Side-chain edits in a minibinder against a MoaD/ThiS family protein

Target, a MoaD/ThiS family protein: MDVEVKLTGTLAARTGTHSARVGVARDATVADVVDALADELGPQVRAGVLEGSRLRTDTVVVRDSADGEPLTAGSRLREGDTVRFTLAN

Starting minibinder, 93 residues: SMRKKELLEKLKIATQKLEENPDPKNTELLDEMVKVLDEVKEEAKGDSLIQRIVKYGKKAIKKYQKDPDELQVLIGYFQTAINQLTKIIKAEN

Predicted complex (target, then binder):
């Protein structure tokens, strides 16, 4: 399945990328999307958003929808989801 | 600020208790977790991220009660609440 990823703030600056589309397995988690991004953009993506199996304390991830559902590293995604990664200072 | 620090400690204790002894039938602990989230919601009214974390955290508690595989998502919401409340407390100093 395909997931669209939006990168904002210093994460976009560090990677040179504001959006990407990644292919992941069905029922993939946010952490799986991060791994797929790292495969495309380099390992600095994973280091920038995860600490072990959890989001770094300065990272906010939301499902990009009207409600802006906050997500965790273990949150599952669906086909056609857009996920926004933001580094808070 | 003192109230926020008390709530931060309650979040940490509840999260630790659940991590050490995960049980979706521990209604006493899960009810306490709902209560703490409601208190955080009231204490941090001006923070829109906290309001959403509380909303979805309460949904995650209910989902965990029906599906033990949702444990890590629930823990993740409590950790996110801890992180955001810590940030708010630091900003008040």
């Amino acid at each position: 399945m395909d997931v669209e990823v939006k990168l904002t703030g210093t994460l976009a600056a560090r990677t040179g990328t504001h959006s990407a589309r990644v292919g992941v397995a069905r029922d993939a988690t946010v952490a799986d999307v991060v791994d797929a991004l790292a495969d495309e953009l380099g390992p600095q993506v994973r280091a920038g958003v995860l600490e072990g199996s959890r989001l770094r304390t300065d990272t906010v991830v939301v499902r990009d929808s009207a409600d802006g559902e906050p997500l965790t590293a273990g949150s599952r995604l669906r086909e056609g989801d857009t996920v926004r990664f933001t580094l808070a200072n | 600020s003192m109230r926020k620090k008390e709530l931060l400690e309650k979040l940490k204790i509840a999260t630790q208790k659940l991590e050490e002894n995960p049980d979706p039938k521990n209604t006493e602990l899960l009810d306490e977790m709902v209560k703490v989230l409601d208190e955080v919601k009231e204490e941090a009214k001006g923070d829109s991220l906290i309001q959403r974390i509380v909303k979805y955290g309460k949904k995650a508690i209910k989902k965990y009660q029906k599906d033990p595989d949702e444990l890590q998502v629930l823990i993740g919401y409590f950790q996110t609440a801890i992180n955001q409340l810590t940030k708010i407390i630091k900003a008040e100093n």

The site lay mostly in target loops, comprising R54, T57, D58, the stretch from D67 to T72, G74 to R76, and A88, along with V60 on a strand. The binder faced it mainly with helices 3 and 4, while its E19, on helix 1, formed a salt bridge with target R54. All structures and outcomes here were computed, with no affinity measurements behind them. Each mutant was made from and compared with the template, the best design up to that point, which changed only where stated.

1. K87E reversed the charge of a helix 4 lysine that grazed target A88. The mutant ranked worse. It could not be placed reliably on the target, and so light an original contact did not explain the loss.

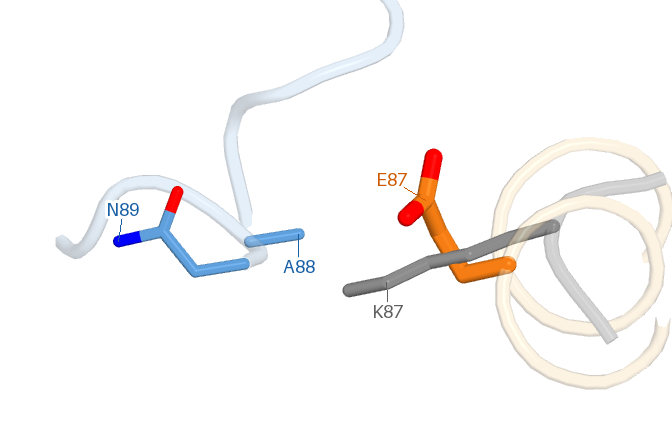
K87E beside target A88 and N89, with the old side chain in gray, the new one in orange and target residues in blue. Dashes in these pictures mark polar contacts in a single prediction; the text goes by what most predictions agree on, which may be fewer bonds.

2. R52L replaced a helix 3 arginine that hydrogen-bonded to the backbone of target G68 and rested against P70. Predicted to bind far more tightly, this mutant became the template. L52 gave up the hydrogen bond and lay against target D67 and P70. A compact nonpolar side chain probably fitted beside the proline ring better than a long, flexible one whose charge is costly to shield from water.

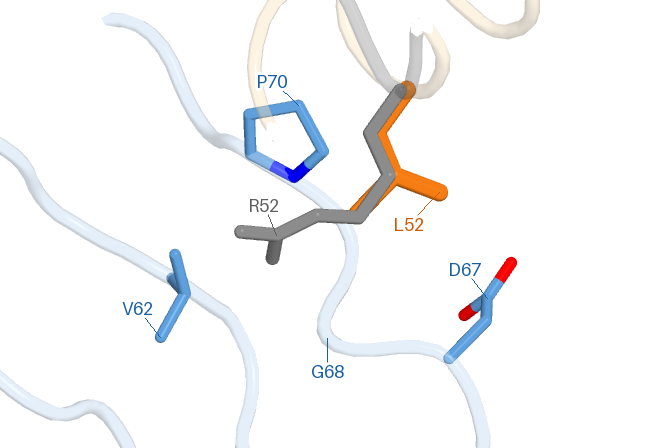
R52L with target V62, D67, G68 and P70.

3. V73F put an aromatic ring in place of a helix 4 valine that sat against target G74. It ranked far worse, and no dependable binding mode emerged. Glycine lets a partner come close to the backbone, so there may have been no room for the ring.

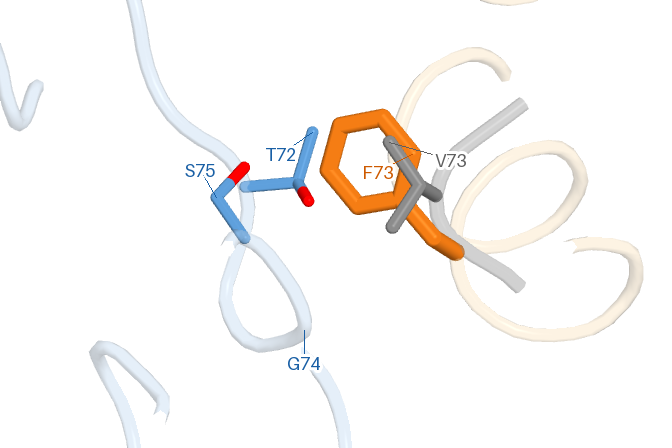
V73F overlaid on the template's pose, with target T72, G74 and S75.

4. Y56R changed the helix 3 tyrosine that hydrogen-bonded to target D67 and lay across D67, E69 and P70. Binding was predicted to be much weaker. The arrangement of the complex became uncertain. Although arginine might seem suited to two acidic neighbors, its charge apparently could not replace the ring's broad surface and well-placed hydroxyl.

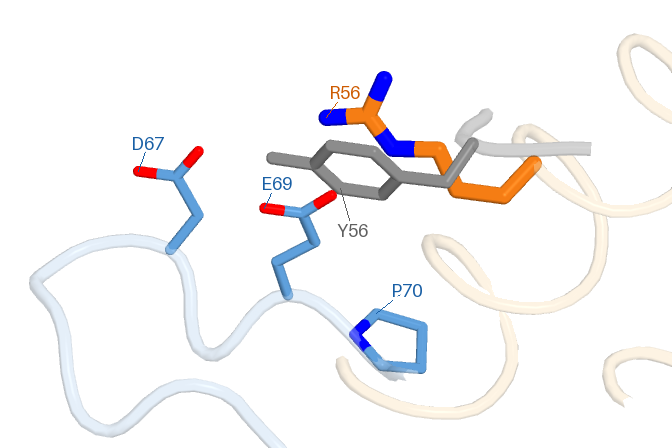
Y56R with target D67, E69 and P70.

5. I75D introduced an acid on helix 4, where isoleucine had only brushed target R54. The ranking was essentially unchanged, and the template kept I75. D75 formed a salt bridge with R54, but such a pair may gain little more than it costs to pull both charges away from water.

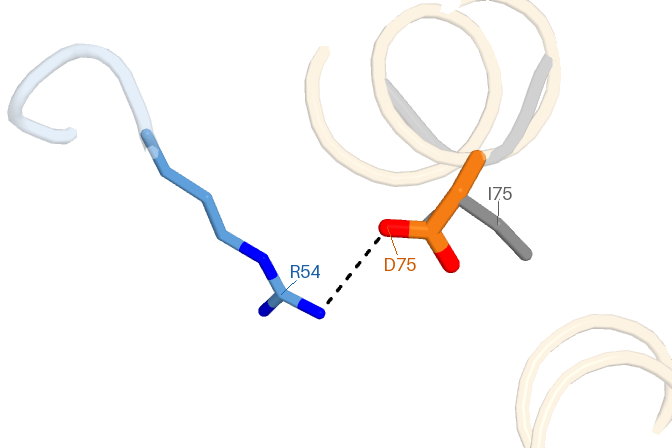
I75D next to target R54.

6. L52H exchanged the helix 3 leucine lying against target D67 and P70 for histidine. This mutant ranked far worse. H52 still met P70 but no longer D67, suggesting that a flat, polar ring matched this surface less well than leucine's branched hydrocarbon.

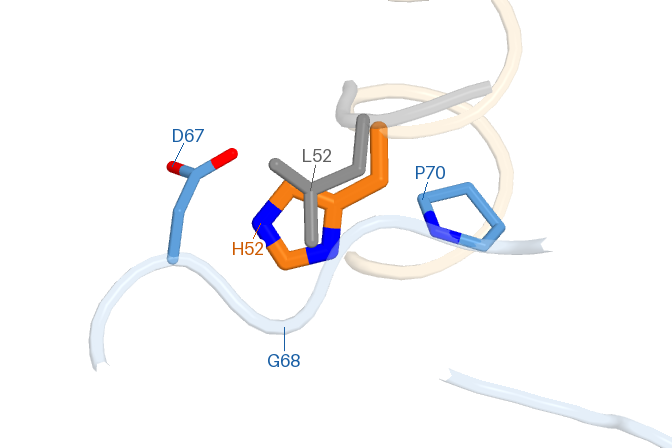
L52H with target D67, G68 and P70.

7. I53M altered another helix 3 residue in contact with target P70. The mutant was predicted to bind more weakly. M53 also touched P70, so the contacts offered no explanation, though the more flexible methionine may have been harder to hold in place.

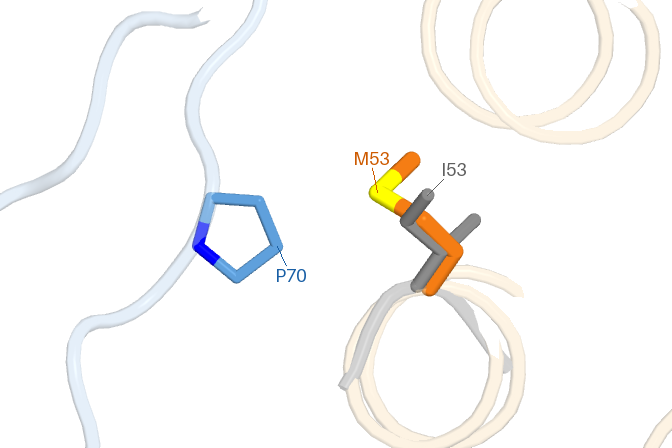
I53M beside target P70.

8. I50M+Q72E changed one residue on helix 3 and one on helix 4, neither in consistent contact with the target. The pair ranked better, and both edits entered the template. M50 still made no lasting contact, whereas binder E72 formed a salt bridge with target R54. That bridge was a plausible source of the gain, but neither edit was tested alone.

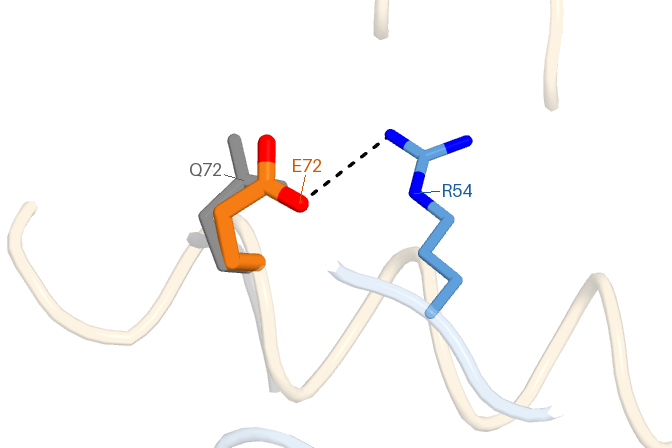
Q72E with target R54.

9. V73I+N83D combined two helix 4 edits, at the valine touching target G74 and the asparagine touching target T57. Predicted binding weakened greatly. I73 reached S75 as well as G74, and D83 stayed against T57. Crowding by the extra carbon or an unpaired charge beside T57 could have been responsible, and the two effects could not be separated.

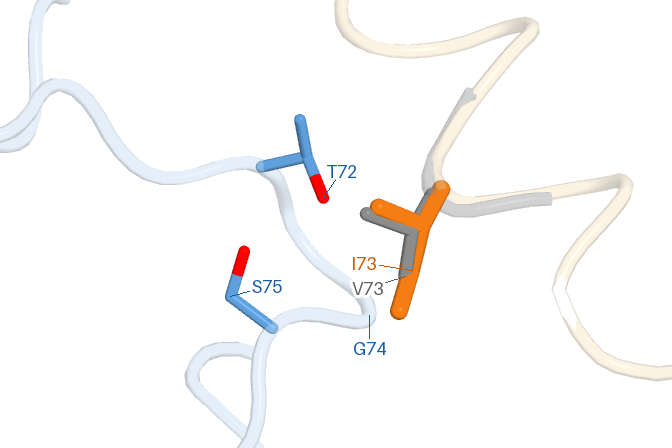
V73I with target T72, G74 and S75.

10. L52W placed tryptophan on helix 3 where leucine met target D67 and P70. The result ranked far worse, with no well-defined placement on the target. The indole was probably too bulky for this spot, where hydrophobic character alone seemed insufficient.

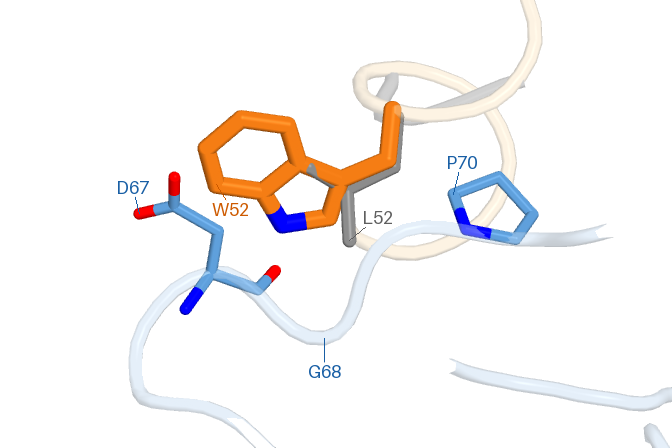
L52W with target D67, G68 and P70.

11. Y77E replaced a helix 4 tyrosine that hydrogen-bonded to the backbone of target P70 and leaned on P70 and T72. The mutant was predicted to bind far more weakly. It gave no trustworthy complex, perhaps because glutamate supplied neither the ring nor the hydrogen-bond donor, and brought negative charge toward an already acidic loop.

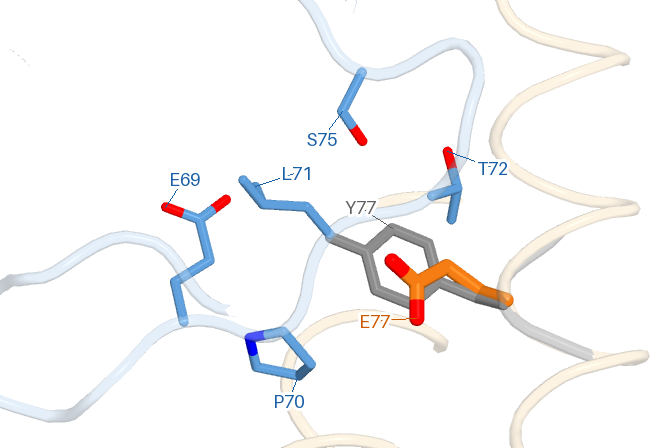
Y77E superimposed on the template's pose, with target E69, P70, L71, T72 and S75.

12. T80L substituted leucine for a helix 4 threonine that had no persistent partner on the target. It ranked better and was carried into the template. L80 made light contact with target P70, L71 and T72. It may have extended the nonpolar surface one turn from binder Y77, and leucine's greater preference for helices could also have helped.

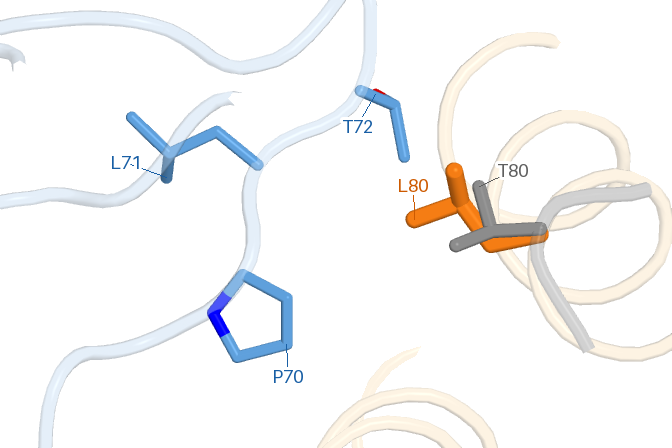
T80L with target P70, L71 and T72.

13. V73G removed the helix 4 side chain that rested on target G74. The mutant ranked far worse. G73 only skimmed target T72, while binder L80 settled more firmly against that threonine. This apparently did not make up for the lost G74 contact, and glycine may also have loosened the helix.

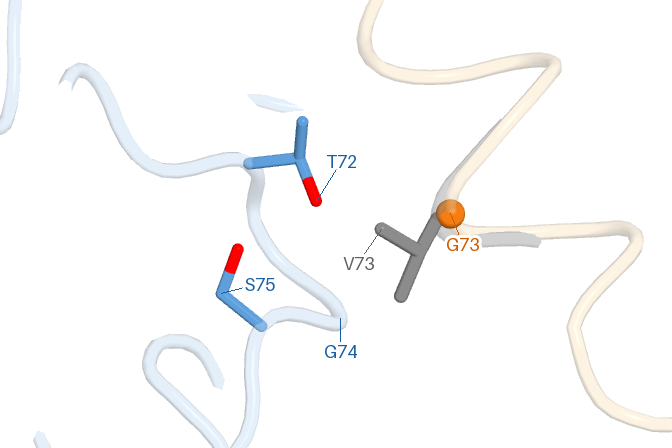
V73G with target T72, G74 and S75.

14. V73T swapped a methyl group for a hydroxyl on the same valine facing target G74. Weaker binding was predicted. T73 made only glancing contact with target T72 and G74. Keeping valine's branched shape may have limited the damage, but the spot seemed to prefer a wholly nonpolar group.

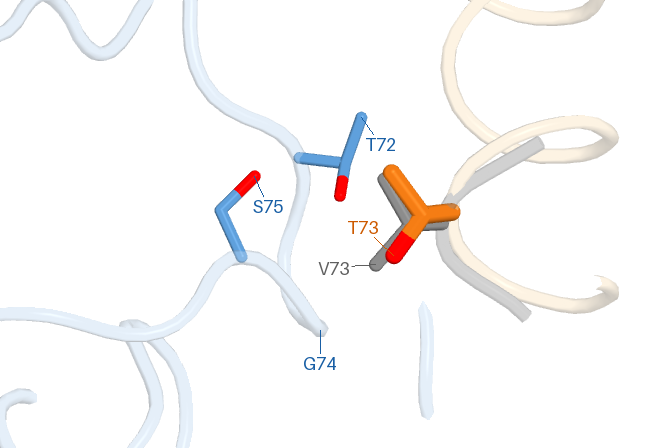
V73T with target T72, G74 and S75.

15. V73S put serine where the valine met target G74. It ranked far worse than the template. S73 lost G74 and merely brushed target T72 and S75. Being polar like threonine but lacking its methyl group probably accounted for the larger drop.

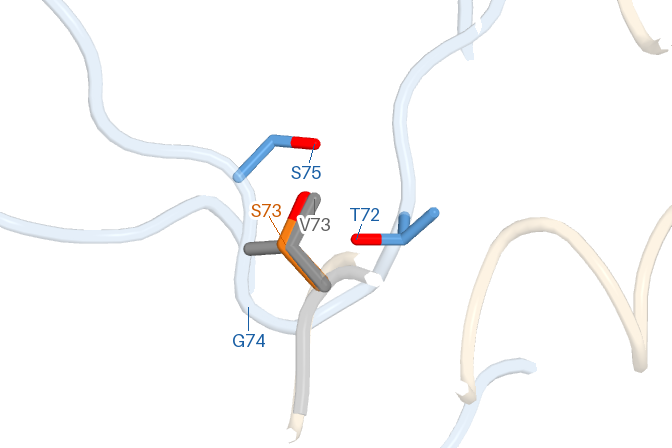
V73S with target T72, G74 and S75.

16. E70I replaced a helix 4 glutamate that formed a salt bridge with target R76. Predicted binding was far weaker, and the binder's position could not be assigned with confidence. Isoleucine cannot pair with arginine, so the edit likely removed an interaction that helped orient the helix.

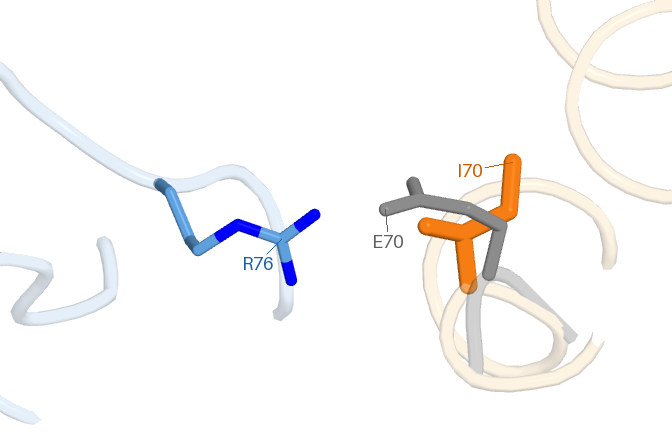
E70I overlaid on the template's pose, with target R76.

The best design overall was mutant 12, carrying I50M+R52L+Q72E+T80L: SMRKKELLEKLKIATQKLEENPDPKNTELLDEMVKVLDEVKEEAKGDSLMQLIVKYGKKAIKKYQKDPDELEVLIGYFQLAINQLTKIIKAEN

It ranked far better than the starting design, and its interface was predicted with confidence. Of the edited residues, only L52 was among its firm contacts, which did not include the bridge from binder E72 to target R54 seen in mutant 8. Binder K87 lay against target A88 and hydrogen-bonded to the T57 backbone, a possible reason why K87E had fared poorly.

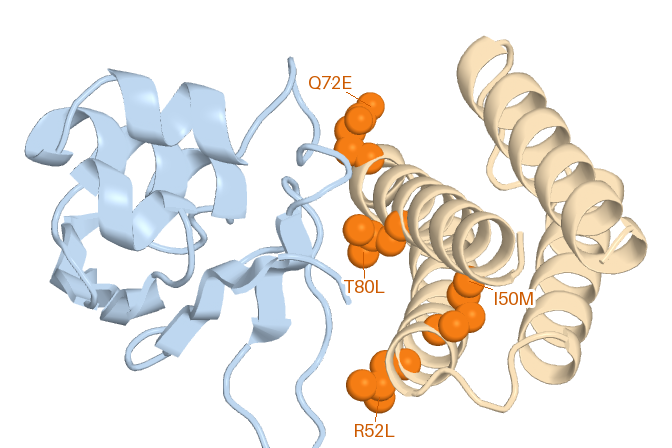
The final complex, with the target in pale blue, the binder in pale orange and side chains that differ from the start as orange spheres.

Overall, the predictions favored a binder that surrounded target P70 with well-fitted side chains: leucine at 52, isoleucine at 53, and tyrosines at 56 and 77, whose hydrogen bonds went to target D67 and the P70 backbone, respectively. Against target G74 they favored a small, branched, nonpolar residue at 73, where valine outranked every mutant tried. They also favored leucine at 80, glutamate at 70 opposite target R76, lysine at 87, and M50 with E72 as a pair. Binder E19, L49 and K55 kept their contacts with target R54, V60 and D67, respectively, but were never varied. The predictions disfavored arginine or an aromatic ring at 52, methionine at 53, a charged residue in place of either tyrosine, a bulky, tiny or polar residue at 73, and removing the charge at 70 or reversing it at 87.